# Antibody variants against a DUF6966 domain-containing protein

The target is a DUF6966 domain-containing protein from Actinomycetes.

Target sequence: MKPEDVRDDVARLAELLGEAVTLLERYGETRWASLLSASKRELLAGDAHGLLRLQNAFGGMGSLNDLLIMEANGHPVQRDDERNVNERLTALRSEISQLARKPSFDA

Starting antibody Fv, with each chain numbered sequentially from its first residue: VH: QVQLQQSGAELMKPGASVKISCKSTGYKIIYYIMEWIKQRPGHGLEWIGEILPYRDKTNYNEKFKGKATFTADTSSNTAYMQLSSLTFEDSAVYYCARNAQPGSRSAMDYWGQGTSVTVSS VL: DIVMTQSPSSLSASLGGRVTITCKASQDIFDNVGWYQHRPGKGPRLLIHYGGTLAPGIPSRFSGGGSGRDYSFNISNLEPEDIATYYCLQYSSGSTFGGGTKLEIK

Backbone model:
Amino acid sequence: MKPEDVRDDVARLAELLGEAVTLLERYGETRWASLLSASKRELLAGDAHGLLRLQNAFGGMGSLNDLLIMEANGHPVQRDDERNVNERLTALRSEISQLARKPSFDA
Amino acid sequence: QVQLQQSGAELMKPGASVKISCKSTGYKIIYYIMEWIKQRPGHGLEWIGEILPYRDKTNYNEKFKGKATFTADTSSNTAYMQLSSLTFEDSAVYYCARNAQPGSRSAMDYWGQGTSVTVSS
Amino acid sequence: DIVMTQSPSSLSASLGGRVTITCKASQDIFDNVGWYQHRPGKGPRLLIHYGGTLAPGIPSRFSGGGSGRDYSFNISNLEPEDIATYYCLQYSSGSTFGGGTKLEIK
């Protein structure tokens, strides 16, 4: 595995995590936002704990993969915006999950 | 205002099945993980598993696969646990409890009052 | 598959005193720890979640701490109502209760 491939993957993952943190903070998911922000800082510092934290966030029932942003769930979102917000969240977490599982990180 | 009301005590024979209900008020169960917990007399709390209705997902402690089955009826706001092939080891108090955060695994903030199941010949 | 090893299994303390209960997880659980009180004849009650955050209505004489795999729970200024069994819970992957700590107050 080439060093620049890992660096590119880390940079892309950090960018996606930043976008996810912004979305989560806007819609009141402060716990998830804090977790992803910590993961982003650790990844950029070369701390392996950052990737482990992120992989745990996508594992199992009630993980980030199960989250829906909905007024009915107490999020500060208007019902007309729910579809758009959740489509964006789904796109972000799909790419984050794919990158977090790449073999380039299995060093 | 959040309340979980469980069905009443059950006296059962070995080999039978029992279905425990957990009716919620003050919130909608469809958006929350519901947990099921066992406590045998003189023993600690033991996690059985959980259900998330809006994802149609269940997750069972390996010990209870084949023993416990979770369902939910969102129209009546009621969760259910069925225990099959009852033995004396299934004599316990069973609790339902909801997670604090909708859609997310979290600590259990509201608990049902418990349902006593006694298996006796 | 995460094991929670809770210590001690029982303890005795004086009114007004302080006790410490620990839980060790078999792997990093990223502060996904809750602490519960189970008094005789009552349902379990959440005291602490996320490792150290007090649940609503819980007095600050209850506290939690730790990180990684090692977590602690403290009760200060013990009151008669604190006679109970206390449990840790991990909710990082599935859920697992610790074995419990039976607290007696003399």

Every structure and every ranking of binding described here is computed, and no experiment stands behind any of them.

## CDR-H2 and the VL loops

With VH leucine 52 to glycine introduced, the predicted affinity of the binder for the target falls far below that of the starting design. Leu52 lies in CDR-H2, where its side chain rests against the target's Met61 and Asp66. The model does not settle on a reliable placement for the glycine version, so there are no new contacts to compare. A likely reason is the loss of a nonpolar side chain beside Met61, since glycine has none to offer. The starting design remains the current lead.

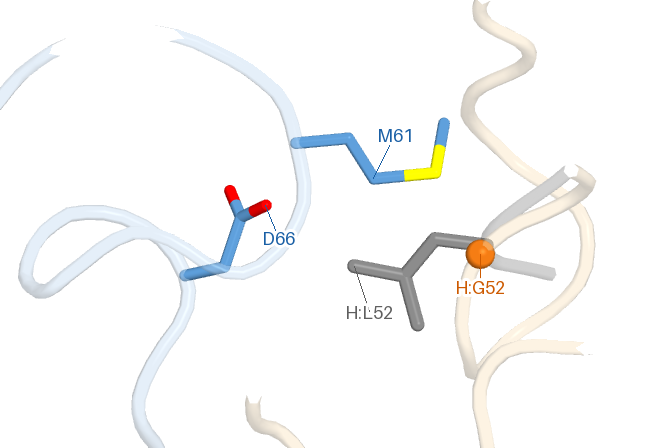
VH leucine 52 to glycine beside target residues Met61 and Asp66, with the old side chain in gray, the new one in orange and the target's residues in blue. The close-ups each come from a single predicted structure, whose polar contacts are dashed; the text counts only contacts that most of the models share.

On the matter of VL tyrosine 50 to arginine, predicted binding suffers badly. Tyr50 belongs to CDR-L2 and lies against the target's Arg31, an arrangement in which an uncharged aromatic ring meets a positively charged side chain. The replacement sets a second positive charge near the first, and repulsion between the two probably contributes to the loss. No trustworthy pose emerges for this variant, so the clash is inferred rather than seen. The current lead keeps Tyr50.

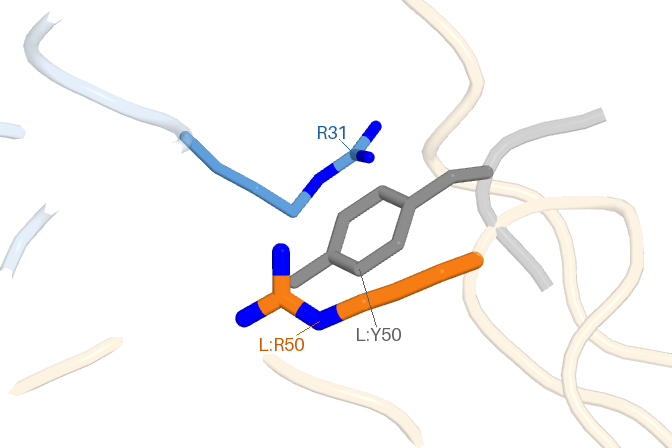
VL tyrosine 50 to arginine, shown with target residue Arg31.

For the VL phenylalanine 30 to arginine variant, predicted affinity for the target relative to the current lead falls sharply. Phe30, in CDR-L1, contacts Leu52, Arg53 and Asn56 of the target. Arginine is a poor substitute in that company: its charge gains nothing from nonpolar Leu52 and is expected to be repelled by Arg53. Once again the predicted complex is too uncertain to show where the new side chain goes. Phe30 stays in the current lead.

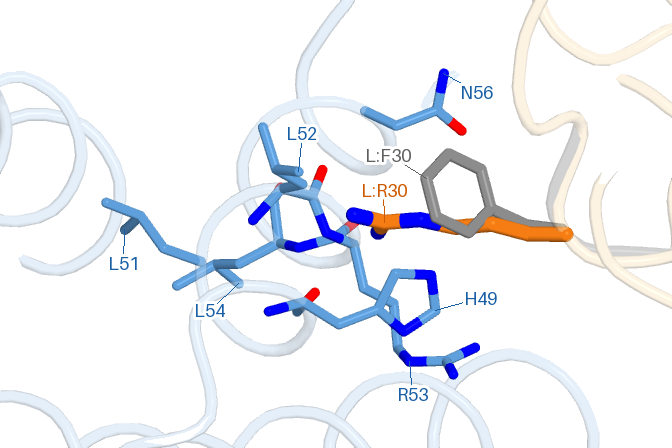
VL phenylalanine 30 to arginine, with the variant laid onto the earlier design's pose near target residues His49, Leu51, Leu52, Arg53, Leu54 and Asn56.

Scoring VH tyrosine 54 to tryptophan suggests much poorer binding to the target. Tyr54 is another CDR-H2 residue. Its side chain hydrogen-bonds to the backbone of the target's Asp66 and also makes contact with Leu68. Tryptophan is still aromatic but considerably larger, and the space here may not accommodate the extra bulk. That remains a guess, because the model gives no dependable position for the variant. The current lead is unchanged.

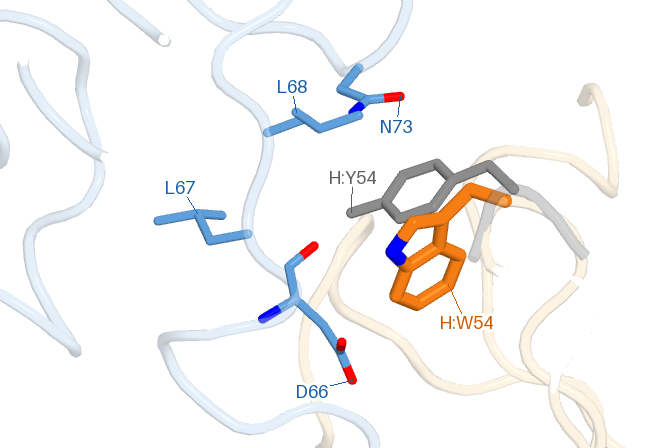
VH tyrosine 54 to tryptophan, with the variant laid onto the earlier design's pose near target residues Asp66, Leu67, Leu68 and Asn73.

The binder with VL serine 92 to asparagine is predicted to outbind the current lead by a large margin. Residue 92 is in CDR-L3, and its side chain hydrogen-bonds to the target's Asn56 both before and after the replacement. The listed contacts therefore do not account for the size of the gain. One possibility is that asparagine, larger than serine but still polar and uncharged, suits a neutral polar partner better. This variant becomes the current lead, and Asn92 is carried forward.

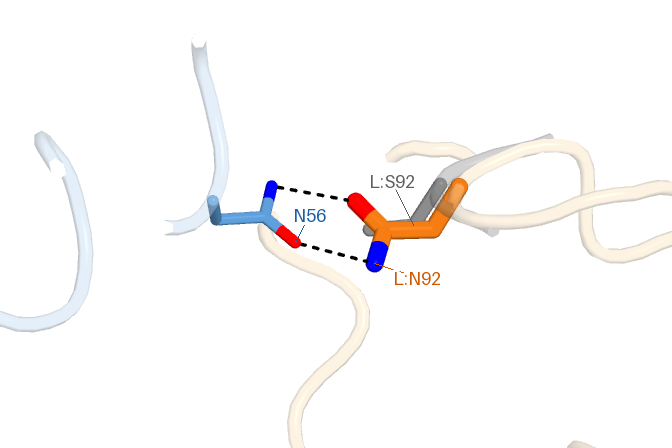
VL serine 92 to asparagine, shown with target residue Asn56.

## CDR-H3 and CDR-H2 around Asn73, Met61 and Asp66

The VH proline 102 to tyrosine variant's predicted affinity for the target decreases plainly. Pro102, in CDR-H3, sits against the target's Asn73. Tyrosine keeps that contact and appears to add to it, with hydrogen bonds to Asn73 and to the backbone of Leu68, and new contact with His75. Judged by its contacts alone, the variant ought to do well, and nothing among them explains why it does not. It is a useful reminder that a longer set of contacts need not mean stronger predicted binding. Pro102 is retained.

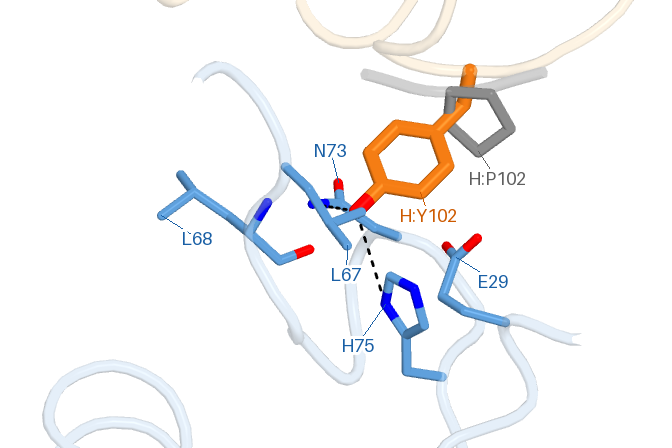
VH proline 102 to tyrosine, shown with target residues Glu29, Leu67, Leu68, Asn73 and His75.

With VH threonine 58 to leucine introduced, the predicted affinity of the binder for the target rises. Residue 58 is in CDR-H2 and makes only slight contact with the target's Met61, whichever side chain it carries. A nonpolar leucine may simply be a better neighbor for methionine than the more polar threonine. There are shifts in CDR-H3 as well: Arg105 now hydrogen-bonds to the backbone of Asn56 instead of that of Met61, and Ser104 loses its packing against Trp32. How much these shifts matter is unclear. Leu58 joins Asn92 in the current lead.

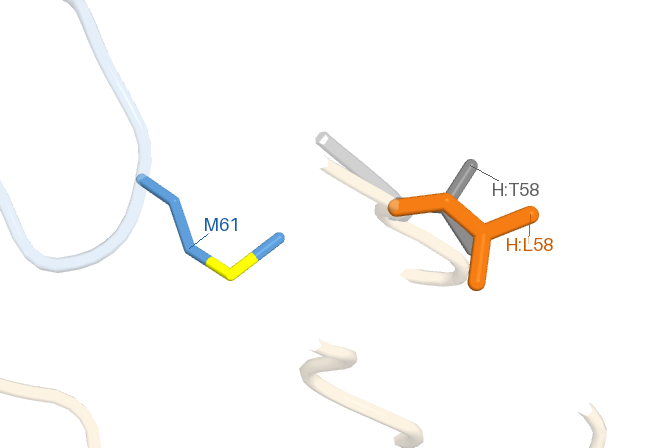
VH threonine 58 to leucine, shown with target residue Met61.

On the matter of VH glycine 103 to glutamate, predicted binding suffers severely. Gly103 is a CDR-H3 residue that lightly touches Gly62 and Asp66 on the target. Glutamate places a negative charge close to Asp66, which is also negative, so repulsion is the probable cause. The model offers no convincing pose from which to check this. The current lead keeps Gly103.

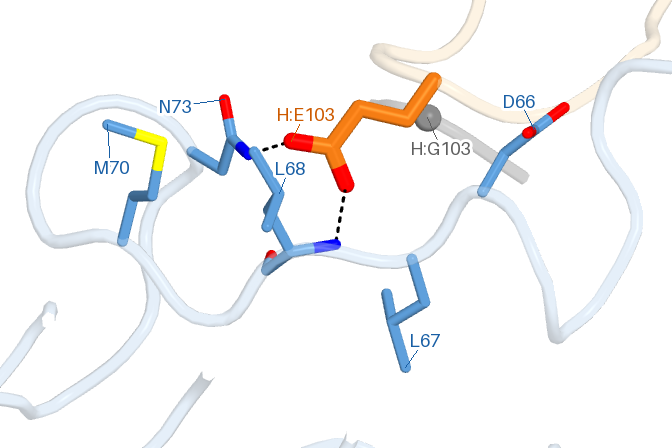
VH glycine 103 to glutamate, shown with target residues Asp66, Leu67, Leu68, Met70 and Asn73.

## CDR-L1, CDR-H3 and CDR-L3

For the VL phenylalanine 30 to methionine variant, predicted affinity for the target relative to the current lead falls a long way. In this lead, Phe30 contacts His49, Leu52, Arg53 and Asn56. Methionine is nonpolar and uncharged, so charge cannot be the problem here as it might be with arginine. What both replacements lack is the aromatic ring, and that may be what this spot requires. The methionine version has no well-defined predicted placement, and Phe30 remains.

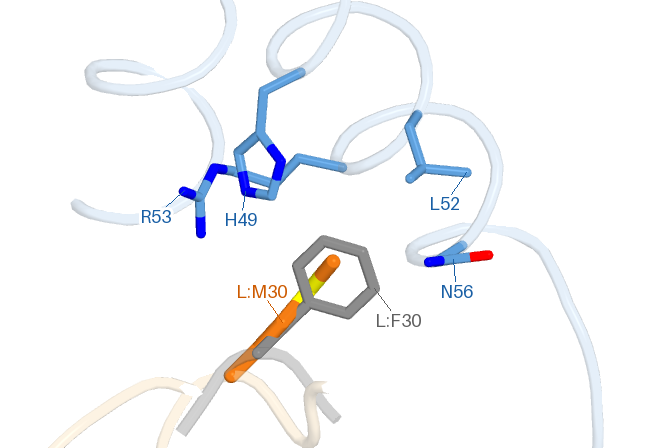
VL phenylalanine 30 to methionine, shown with target residues His49, Leu52, Arg53 and Asn56.

Scoring VH proline 102 to threonine suggests far poorer binding to the target. Proline's contact with Asn73 shrinks to a light touch on Asn73 and Leu67. Changes also appear in CDR-H2, where Arg55 loses its hydrogen bond to the backbone of Asp66 and its packing against Asp66 and Leu68, while Lys57 gains contact with Met61. The weakened hold of Arg55 is consistent with the poor result, although the contacts do not show why a change at position 102 should disturb it. The current lead still carries Pro102.

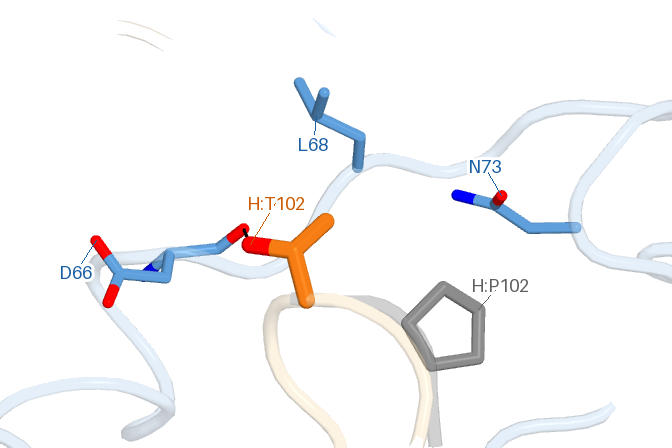
VH proline 102 to threonine, with the old binder laid onto the new pose near target residues Asp66, Leu68 and Asn73.

The binder with VL asparagine 92 to arginine is predicted to underperform the current lead by a wide margin. This replacement revisits the CDR-L3 position where asparagine hydrogen-bonds to the target's Asn56. Arginine is also polar, but it is longer and positively charged, and a neutral partner such as Asn56 cannot balance that charge. This may be why the change is unfavorable, though the variant has no reliable pose to confirm it. Asn92 stays.

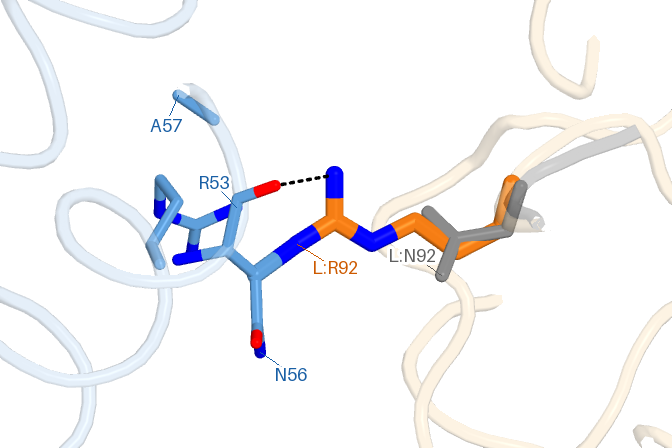
VL asparagine 92 to arginine, shown with target residues Arg53, Asn56 and Ala57.

## The arginines of CDR-H2 and CDR-H3

The VH arginine 55 to proline variant's predicted affinity for the target decreases drastically. Arg55, in CDR-H2, hydrogen-bonds through its side chain to the backbone of Asn65 and Asp66, and lies against Asp66 and Leu68. It also has the target's Arg93 nearby, a like charge that is presumably a drawback. Proline has neither the positive charge to complement Asp66 nor a side chain able to form those hydrogen bonds, which probably outweighs any relief from Arg93. The predicted pose is not dependable, and Arg55 is kept.

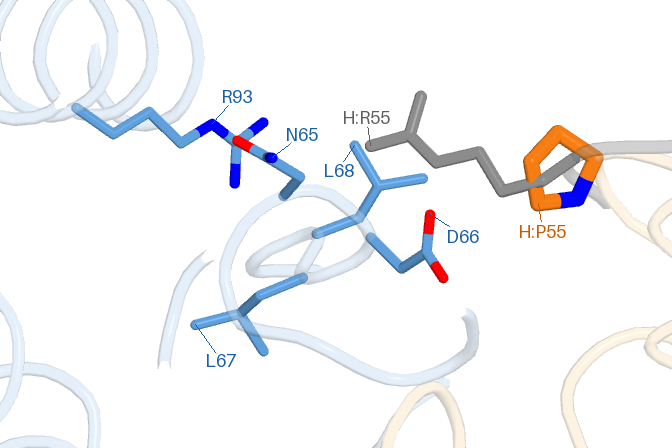
VH arginine 55 to proline, shown with target residues Asn65, Asp66, Leu67, Leu68 and Arg93.

With VH arginine 105 to valine introduced, the predicted affinity of the binder for the target falls steeply. Arg105 is in CDR-H3, and its own backbone hydrogen-bonds to the backbone of Gly62. That link and the packing on Gly62 both survive the replacement. What disappears is the side chain's hydrogen bond to the backbone of Asn56, which valine, being nonpolar, cannot replace. Elsewhere, Arg55 loses its hydrogen bond to the backbone of Asp66 and its contact with Leu68, while Lys57 gains contact with Met61 and Ser104 with Trp32. The current lead does not change.

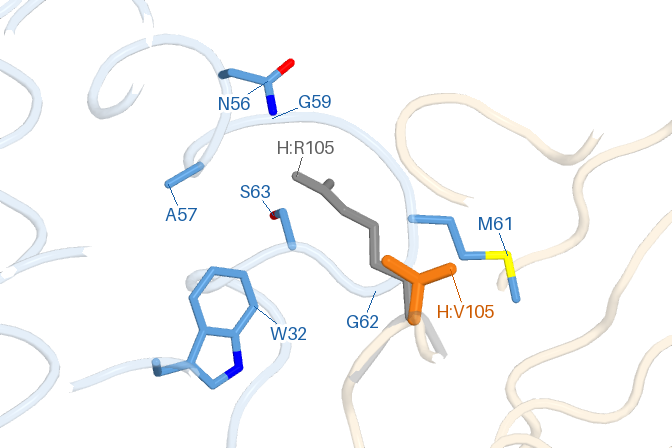
VH arginine 105 to valine, shown with target residues Trp32, Asn56, Ala57, Gly59, Met61, Gly62 and Ser63.

On the matter of VH arginine 105 to leucine, predicted binding again suffers heavily. Leucine is larger than valine but equally unable to hydrogen-bond through its side chain, so the link to the backbone of Asn56 is lost here too. As before, the backbone hydrogen bond with Gly62 and the packing there persist, and they are evidently not enough on their own. In CDR-H2, Leu52 loses contact with Met61 and Arg55 loses its hydrogen bond to the backbone of Asp66, whereas Lys57 gains contact with Met61. Tyr31 of CDR-H1 moves from Ala72 to Leu68. Taken together, the two replacements suggest that a polar side chain matters at position 105. Arg105 is retained.

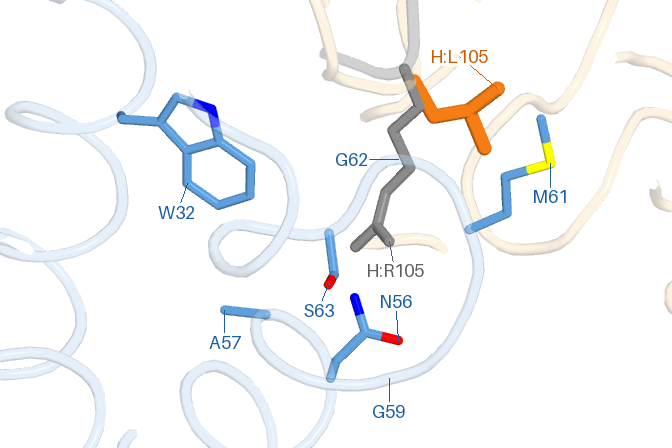
VH arginine 105 to leucine, shown with target residues Trp32, Asn56, Ala57, Gly59, Met61, Gly62 and Ser63.

## CDR-H3 positions 103 and 104, and CDR-H2 position 54

For the VH glycine 103 to threonine variant, predicted affinity for the target relative to the current lead rises. Glycine only brushes Gly62 and Asp66, whereas the threonine side chain hydrogen-bonds to the backbone of Leu68. A small, polar, uncharged side chain thus seems to make use of a place where glycine had little to contribute. Arg105 also gains a hydrogen bond to the backbone of Met61, and Tyr31 exchanges Ala72 for Leu68. Against this, Arg55 gives up its hydrogen bond to the backbone of Asp66 and its contact with Leu68. Thr103 enters the current lead alongside Asn92 and Leu58.

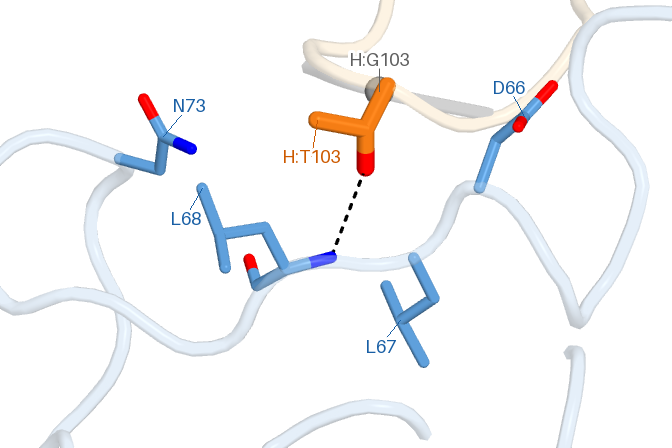
VH glycine 103 to threonine, shown with target residues Asp66, Leu67, Leu68 and Asn73.

Scoring VH threonine 103 to aspartate suggests far poorer binding to the target. Aspartate is close to threonine in size, so bulk is an unlikely culprit. Its negative charge near the target's Asp66 is a more plausible one, in keeping with the result for glutamate at the same position. No firm pose is available to show whether the hydrogen bond to the backbone of Leu68 could survive. Thr103 remains in the current lead.

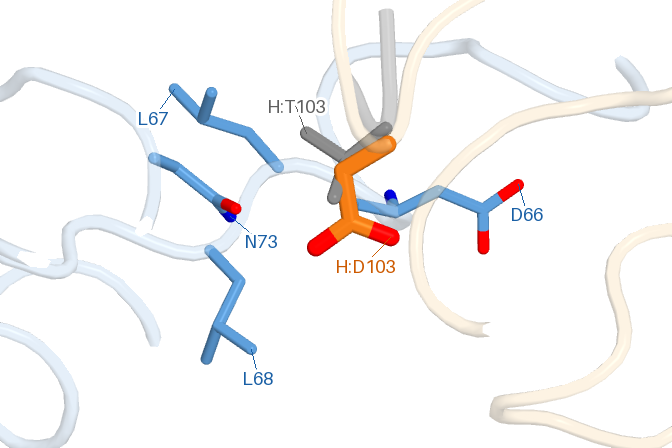
VH threonine 103 to aspartate, with the variant laid onto the earlier design's pose near target residues Asp66, Leu67, Leu68 and Asn73.

The binder with VH serine 104 to glycine is predicted to underperform the current lead by a plain margin. Ser104, in CDR-H3, both hydrogen-bonds to the target's Trp32 and packs against it. Glycine has no side chain to do either, and is left with a faint contact with Gly62. The neighboring Thr103 also loses its hydrogen bond to the backbone of Leu68. The loss of polar contacts fits the weaker prediction, and Ser104 is kept.

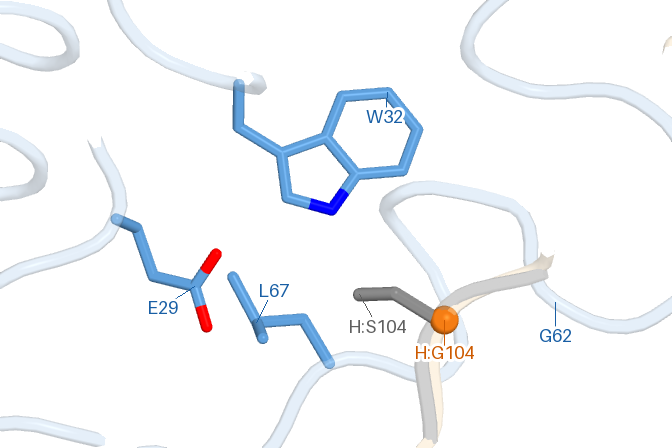
VH serine 104 to glycine, shown with target residues Glu29, Trp32, Gly62 and Leu67.

The VH tyrosine 54 to phenylalanine variant's predicted affinity for the target is maintained, at about the level of the current lead. Phenylalanine keeps the contact with Leu68 but lacks the hydroxyl group, so the hydrogen bond to the backbone of Asp66 goes. Arg55 forms one to that same backbone instead, which may offset the loss. With no predicted advantage, the replacement is not carried forward, and Tyr54 stays.

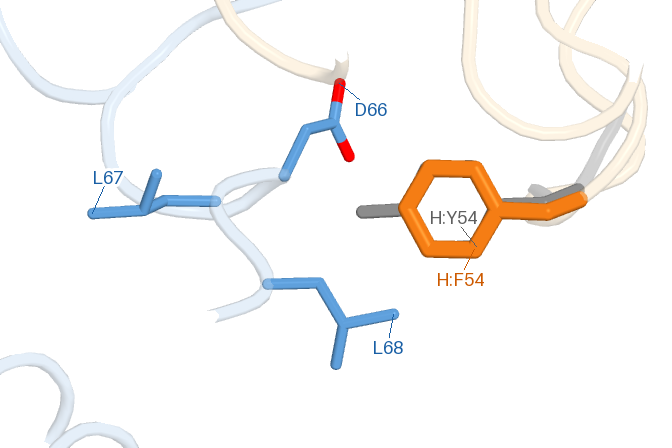
VH tyrosine 54 to phenylalanine, shown with target residues Asp66, Leu67 and Leu68.

## The best design

The best design overall is the lead that carries VL Asn92, VH Leu58 and VH Thr103. It is predicted to bind far better than the starting design, and its modelled interface is a confident one.

Final binder sequence: VH: QVQLQQSGAELMKPGASVKISCKSTGYKIIYYIMEWIKQRPGHGLEWIGEILPYRDKLNYNEKFKGKATFTADTSSNTAYMQLSSLTFEDSAVYYCARNAQPTSRSAMDYWGQGTSVTVSS VL: DIVMTQSPSSLSASLGGRVTITCKASQDIFDNVGWYQHRPGKGPRLLIHYGGTLAPGIPSRFSGGGSGRDYSFNISNLEPEDIATYYCLQYNSGSTFGGGTKLEIK

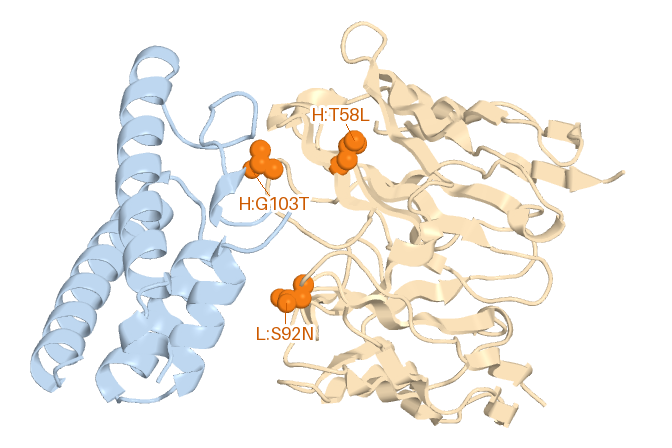
The whole final complex, with the target in pale blue, the binder in pale orange and the side chains that differ from the start as orange spheres.

## What this target wants from a binder

The predictions favor a binder that meets Asp66 with positive charge. VH Arg55 and Lys57 both form salt bridges with it in the final model, though only Arg55 is tested, and only against proline. Negative charge is best avoided at VH position 103, where glutamate and aspartate both fare badly and threonine does better than glycine.

Around Met61 and Leu68, the predictions favor nonpolar and aromatic side chains of suitable size. Leucine is preferred to glycine at VH 52 and to threonine at VH 58. At VH 54, tyrosine and phenylalanine are about equal, while tryptophan appears to be too much.

In CDR-H3, an arginine at 105 is favored over valine or leucine, and a serine at 104, facing Trp32, over glycine. Proline at 102 is preferred to tyrosine and threonine, for reasons the contacts leave open.

The VL side calls for an aromatic residue at 30, against Leu52, Arg53 and Asn56, and for tyrosine rather than arginine at 50, facing Arg31. Position 92 favors asparagine, a neutral polar partner for Asn56. Arginine is predicted to do badly at all three VL positions, so added positive charge is a poor choice on this side of the interface.